The starting design is a nanobody of 116 residues, modelled against a serine/threonine protein kinase from Bacillales, or possibly one domain of it.

Target sequence: MKKVVIMGTKMIKCPGCGLTLPDQQIVLPNRYNATGECYQKYSELSTYTLNKQDIYFNHQHAIDTYSAQHSGSGMKNITTAYSLIGLYYAIEHGYTGKQVQHIHMLLSKQKYNWQGLQPPNKHYSITVYDVLKEEPGEKRDVMLRNWMDDVWNCWKDQHQWVRDIMKSLLK

Starting nanobody: QVQLQESGGGLVQAGGSLRLSCVASGRISDDDMMVWFRQAPGKERKFVAAIEDGFIMYAESVKGRFTISRDNAKNTVHLQMNSLKPEDTAVYYCHSMSQEGGLTYWGKGTQVTVSS

Predicted complex (target, then binder):
Amino acid sequence: MKKVVIMGTKMIKCPGCGLTLPDQQIVLPNRYNATGECYQKYSELSTYTLNKQDIYFNHQHAIDTYSAQHSGSGMKNITTAYSLIGLYYAIEHGYTGKQVQHIHMLLSKQKYNWQGLQPPNKHYSITVYDVLKEEPGEKRDVMLRNWMDDVWNCWKDQHQWVRDIMKSLLK
Amino acid sequence: QVQLQESGGGLVQAGGSLRLSCVASGRISDDDMMVWFRQAPGKERKFVAAIEDGFIMYAESVKGRFTISRDNAKNTVHLQMNSLKPEDTAVYYCHSMSQEGGLTYWGKGTQVTVSS
């Protein structure tokens, strides 16, 4: 009987969130600090959040969470800042996705020069894949909220900056 | 400031095809998510298809019948609609979501009517 030697599965680790998946050589444009394999999971989640007939448009929360978790040298400063501001309003003020989008629209009229924000050094506890593994519906929606909380908490060193800049720009 | 204009709607018989286009009149990044939504009379607006960074998403009701594509050189997104059904009758809206913090824009819509 001939033995077939099976090489081990090559794995790739997402630099933004640490999610480790089999390497399928998925190419991702440089704006996310992420593997293509991680972004593919985010695209699958986006299909779920977009398919919900969500009059509040809570898909915006998934956008902000993923962007904040995968910030880095390829992401524009404004995108990182807006993602943190979106999480701030969603978590600390109970804003819907539509309300967050309105805040972003108001800020875009300010002609502000957004600073570069340093990503946290801490490991995230929750990835987009943890959200996807939950059954669609209430369980997944709760895990999405937990994901938002995890990312926002990892950015705690910027919480006061976000509060201060919002008071200055929107009073 | 971006303005979105849909075209290509009309009246078609069941089983027919239509091709919708959405042209942007301002700068849209290649990274922006472009989405088609539709709204039937008296109903909520529903997701149809999206494209972001070459990743394509479909509502289950249109999967296999509709194809979204993007022509970045022309600032245009297309929706090829095949095997149309009367249930596809709706106003179709083009929508963009900017990667610069989720700035969003809506087109005015184009009517699609599928007769039996």

Nothing here is measured at the bench: the structures and all effects on binding are computed. Residues are numbered sequentially along each chain, not by an antibody scheme.

The nanobody's Asp31 in CDR1, and Glu52 and Asp53 in CDR2, form salt bridges with target Arg31. Further along CDR2, Phe55 lies against target Ile26, Tyr39, Gln40 and Ser43, and Met57 follows the helix to Ser46 and Thr47. Binder Met33 and framework Phe47 cover target Leu50. CDR3 reaches other surfaces, with Met97 on target Phe57 and His59, Glu100 at target Lys76 and Ile78, and Leu103 on target Met105 and Ser108. Each trial is built on and compared with the best design so far, called the baseline.

Trial 1 makes the swap Glu100Asp, and the variant is predicted to bind about as well as the baseline. The shorter acid keeps the salt bridge to target Lys76 and rests against that lysine instead of Ile78. Either side chain appears long enough to pair the charges. Glu100 stays.

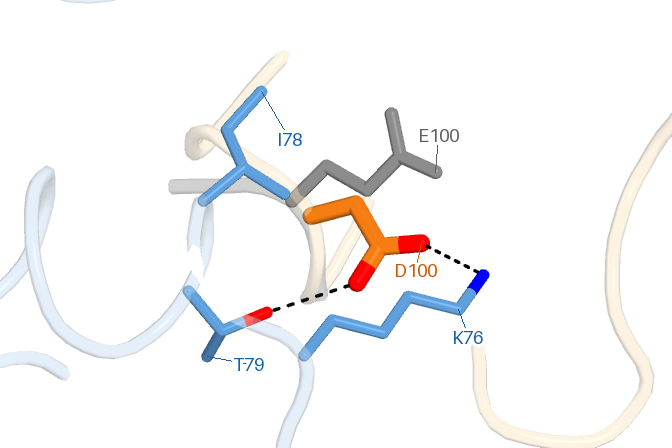
Glu100Asp beside target Lys76, Ile78 and Thr79, with the old side chain in gray, the new one in orange and target residues in blue. The close-ups each come from a single predicted structure, whose polar contacts are dashed; the discussion ignores those that don't recur across predictions.

With Asp31Gly and Gly101Pro in trial 2, the nanobody is expected to bind about as strongly as before. Glycine gives up the salt bridge to target Arg31, while proline settles against target Ile78 from a position that had only grazed the surface. A loss and a gain may cancel, or neither may matter much. Neither swap is kept.

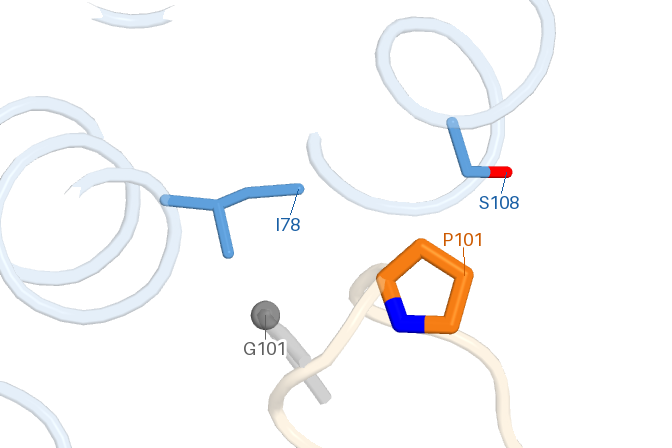
Gly101Pro with target Ile78 and Ser108, the old binder laid onto the new pose.

Trial 3, Ala50Asp, is predicted to weaken binding greatly. The alanine just brushes target Leu50, and the aspartate finds no lasting partner. The pose shifts: despite some new contacts, binder Phe47 leaves target Leu50 and Asn51, and binder Asp53 loses its salt bridge. A likely cause is the cost of placing an unpaired charge beside a hydrophobic patch. Ala50 stays.

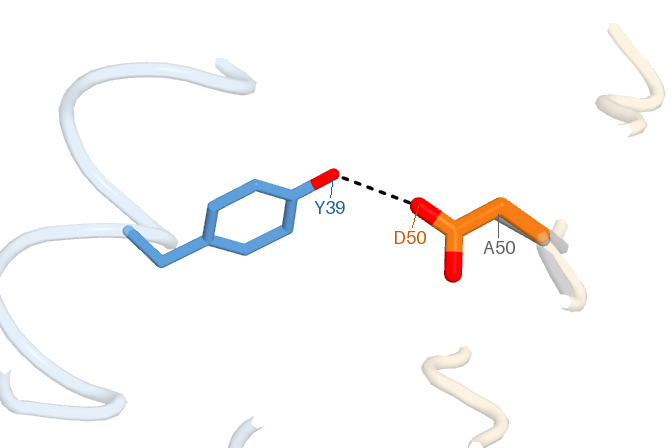
Ala50Asp with target Tyr39, the old binder laid onto the new pose.

In trial 4, Met57Phe and His95Phe make modelled binding far worse. The ring at binder position 57 meets target Ser43 in place of Ser46 and Thr47, and nearby binder Phe55 loses target Gln40. The new Phe95 sits more closely against target Phe57 than histidine did. A rigid ring may fit the helix less well than flexible methionine, but the effects cannot be separated, and both swaps are dropped.

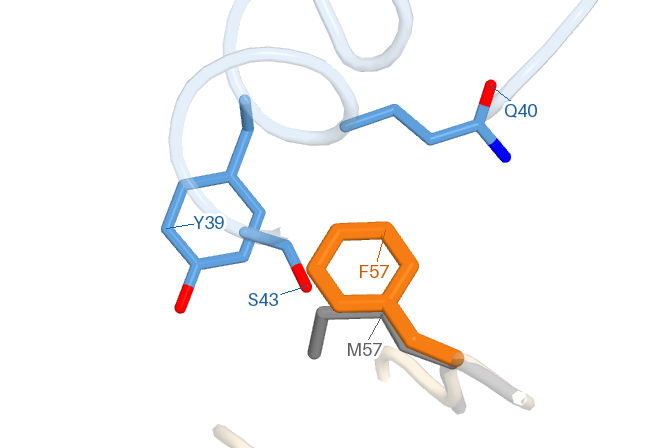
Met57Phe with target Tyr39, Gln40 and Ser43, the old binder laid onto the new pose.

Trial 5 combines Met57Thr and Gly101Arg, giving a variant predicted to bind far less well than the baseline. Threonine hardly reaches target Thr47, where methionine covered both it and Ser46. Arginine replaces glycine's glancing contacts with no stable contact at all, so it seems to add bulk and charge for no return. The baseline stands.

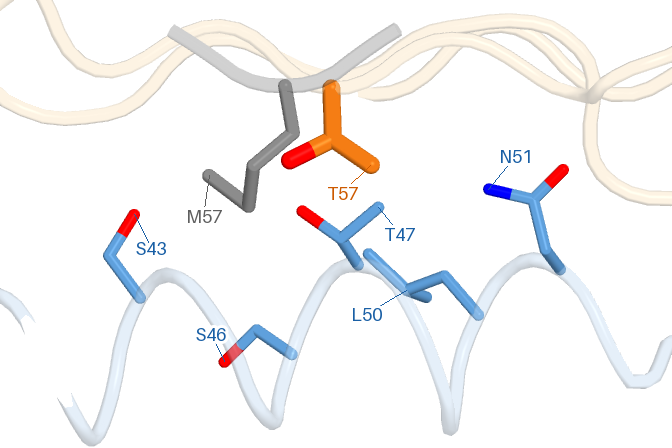
Met57Thr with target Ser43, Ser46, Thr47, Leu50 and Asn51.

Given Glu52Gln and Met97Ile in trial 6, the nanobody is expected to bind more strongly. Glutamine gives up the salt bridge to target Arg31 but keeps the hydrogen bond to Tyr39. Isoleucine stays on target Phe57 and trades His59 for the more hydrophobic Ile63, while binder Tyr105 gains contact with target Met105. Less crowding of acids around the arginine could help, as could better nonpolar packing. Both swaps enter the baseline.

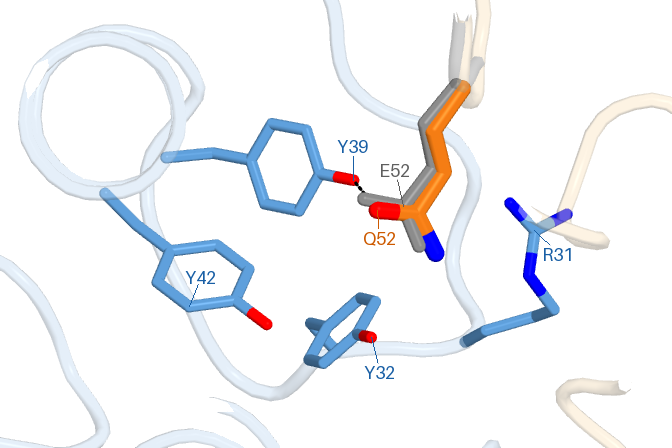
Glu52Gln with target Arg31, Tyr32, Tyr39 and Tyr42.

The prediction for trial 7 is that Met57Gly with Gln99Ala weakens binding. Glycine removes the side chain that now lies on target Ser43 and Ser46, and binder Phe55 slips off target Tyr39 and Gln40. Alanine touches target Arg31, but the glutamine's hydrogen bond to Tyr32 and its backbone hydrogen bond to Thr79 are gone. Either truncation could be costly, and neither is kept.

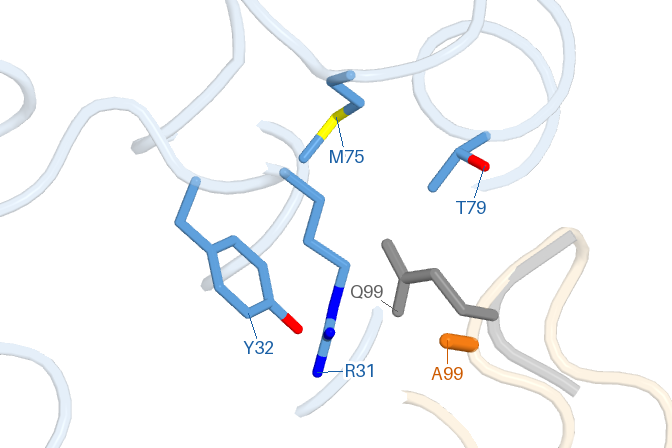
Gln99Ala with target Arg31, Tyr32, Met75 and Thr79.

Trial 8 takes Met57Thr alone, which makes computed binding worse. Threonine now touches target Thr47 and hydrogen-bonds to it, but methionine's packing against Ser43 and Ser46 is lost. This isolated swap suggests that reach along the helix is worth more than a new hydrogen bond, even on a surface lined with hydroxyl groups. Met57 stays.

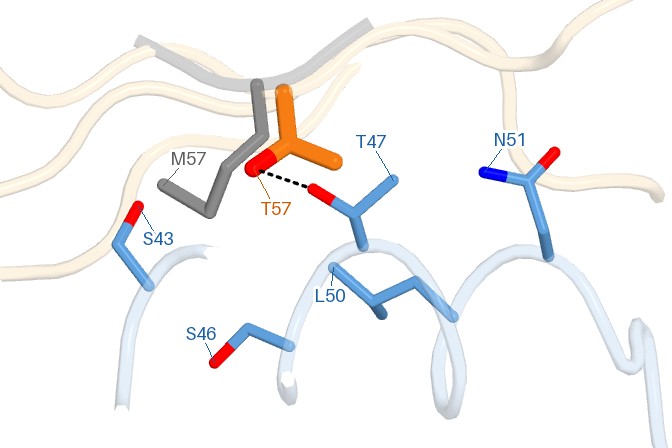
Met57Thr beside target Ser43, Ser46, Thr47, Leu50 and Asn51.

Trial 9 pairs Gln52Ile with Phe55Asn, and the variant is predicted to bind much more weakly than the baseline. Isoleucine cannot make glutamine's hydrogen bond to target Tyr39. Asparagine only skims target Tyr39 and Ser43, where the phenyl ring spread across these as well as Ile26 and Gln40. CDR2 thus loses both a polar and a nonpolar hold on the same tyrosine, and the pair is discarded.

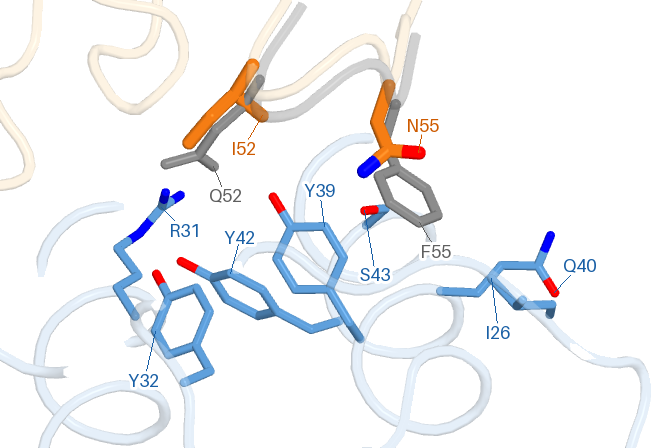
Phe55Asn and Gln52Ile among target residues including Ile26, Arg31, Tyr39, Gln40 and Ser43.

With Phe55Val in trial 10, the nanobody is expected to bind less strongly. Valine keeps contact with target Tyr39 but no longer covers Ile26, Gln40 or Ser43. Hydrophobic character alone appears insufficient on a patch this broad, so Phe55 stays.

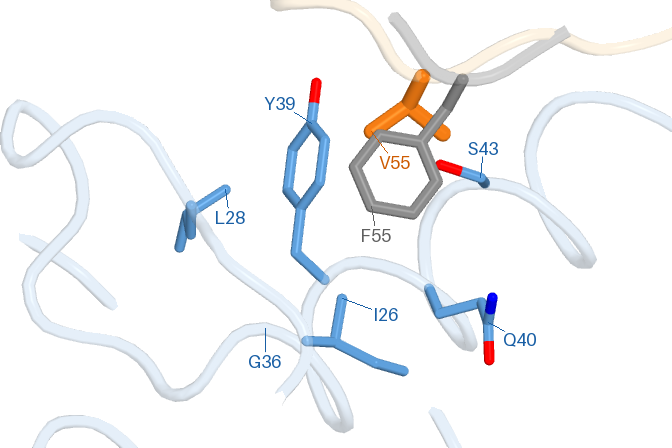
Phe55Val with target Ile26, Leu28, Gly36, Tyr39, Gln40 and Ser43.

Trial 11, Phe55Asn on its own, is predicted to weaken binding sharply. Asparagine touches target Tyr39 and hydrogen-bonds to Ser43, yet leaves Ile26 and Gln40 uncovered. This swap suffices for a large loss without Gln52Ile. Read alongside valine, it suggests that shrinking the side chain hurts and making it polar hurts further. The baseline is unchanged.

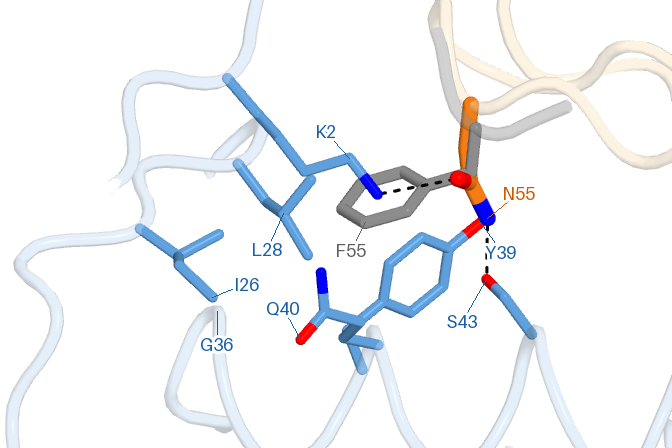
Phe55Asn among target residues including Ile26, Leu28, Tyr39, Gln40 and Ser43.

In trial 12, Asp53Leu and Gly102Thr make modelled binding better. Leucine surrenders a salt bridge to target Arg31 and a hydrogen bond to Tyr39, and instead nestles among Pro29, Arg31, Tyr32 and Tyr39. Those rings and the arginine's aliphatic stem plausibly suit a nonpolar partner. Threonine presses against target Tyr82 and His104, which glycine scarcely reached. Either swap or both may supply the gain, and both join the baseline.

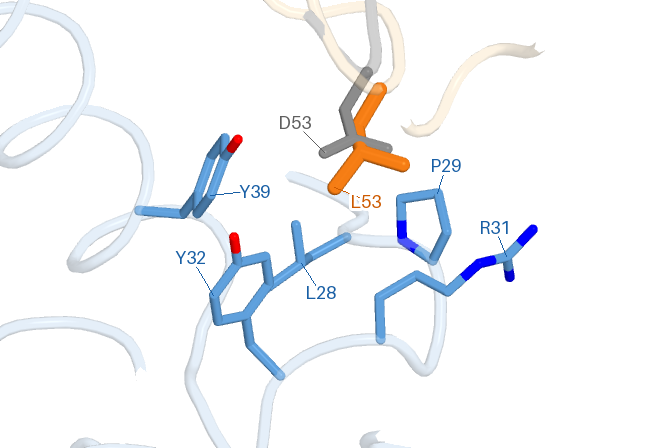
Asp53Leu with target Leu28, Pro29, Arg31, Tyr32 and Tyr39.

Trial 13 introduces Gly101Thr, and the variant is predicted to bind more tightly than the baseline. Glycine's backbone hydrogen bond to target Gln101 gives way to one with His104, and the new side chain lies against target Ile78 and Tyr82. Next door, binder Glu100 gains a backbone hydrogen bond to target Thr79. A compact branched residue seems to fill spare room and seat the loop. Proline and arginine showed no such benefit, though each came with another swap on an earlier baseline. Thr101 is carried forward.

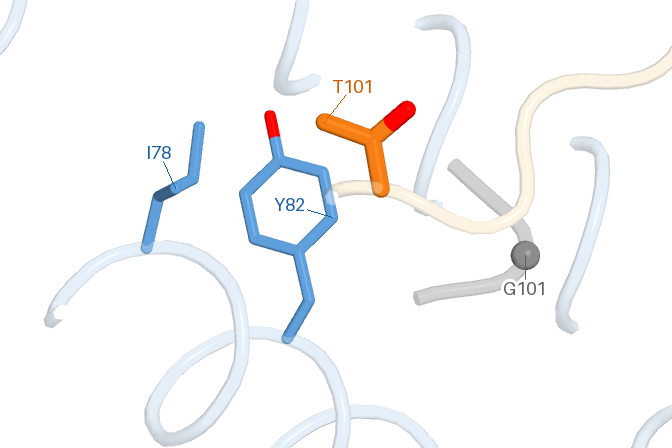
Gly101Thr with target Ile78 and Tyr82, the old binder laid onto the new pose.

Given Tyr58Arg and Leu103Ile in trial 14, the nanobody is expected to bind about as strongly as the baseline. Binder position 58 only grazes target Thr47 with either side chain. Isoleucine keeps leucine's contacts with target Met105 and Ser108 while losing His104, apparently a tolerable change of shape. Neither swap is adopted.

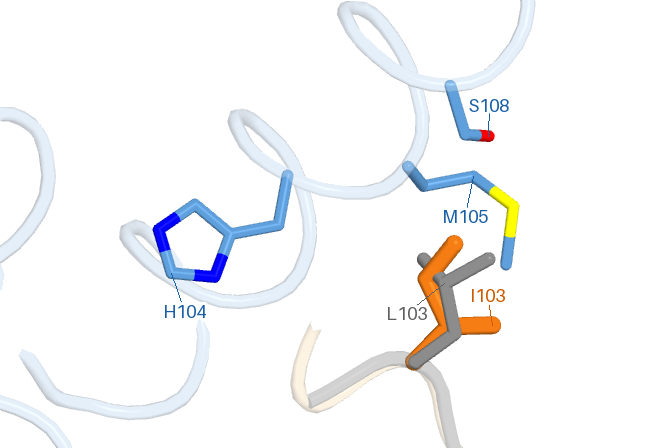
Leu103Ile with target His104, Met105 and Ser108.

The prediction for trial 15 is that Asp31Lys with Leu53Phe leaves binding essentially unchanged. Lysine puts a like charge beside target Arg31 in place of a salt bridge, and loses the hydrogen bond to Tyr32. Phenylalanine keeps leucine's contacts and extends to target Leu28 and Arg31, while binder Glu100 picks up a salt bridge to that arginine. These gains may offset the repulsion. The baseline stays as it is.

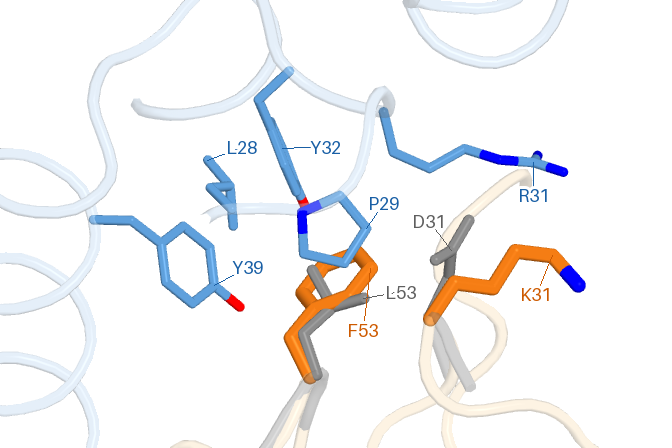
Leu53Phe and Asp31Lys with target Leu28, Pro29, Arg31, Tyr32 and Tyr39.

The best design overall is the one from trial 13, carrying Glu52Gln, Asp53Leu, Met97Ile, Gly101Thr and Gly102Thr. It is predicted to bind far better than the starting nanobody, and its interface is modelled with confidence.

Final nanobody: QVQLQESGGGLVQAGGSLRLSCVASGRISDDDMMVWFRQAPGKERKFVAAIQLGFIMYAESVKGRFTISRDNAKNTVHLQMNSLKPEDTAVYYCHSISQETTLTYWGKGTQVTVSS

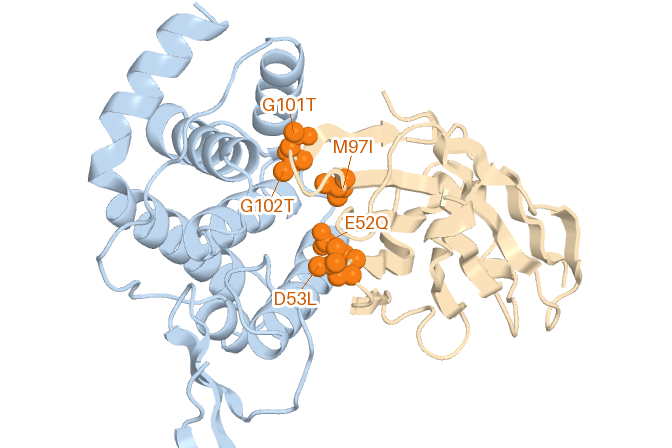
The whole final complex, with the target in pale blue, the binder in pale orange and the side chains that differ from the start as orange spheres.

Against this target, the predictions favor broad packing by CDR2. The clearest preferences are for a large aromatic side chain at binder position 55, spanning target Ile26, Tyr39 and their neighbors, and a long, flexible methionine at 57. They also favor a neutral hydrogen-bonding residue at 52 and a hydrophobic one at 53, although that evidence comes from paired swaps. Binder Met33 and Phe47 remain over target Leu50, untested.

In CDR3, the predictions favor threonine at 101 against target Ile78 and Tyr82 and, again from paired swaps, isoleucine at 97 and threonine at 102, which ends up hydrogen-bonded to target Gln60 and His104. Either acid serves at binder position 100 opposite target Lys76, and leucine or isoleucine appears to serve at 103.

The predictions argue against an acid at binder position 50 and against small or polar replacements at 55 and 57, even when these add a hydrogen bond. Nor does every salt bridge to target Arg31 need preserving: the favored design keeps the one from binder Asp31 and covers the nearby proline and tyrosine rings with uncharged side chains.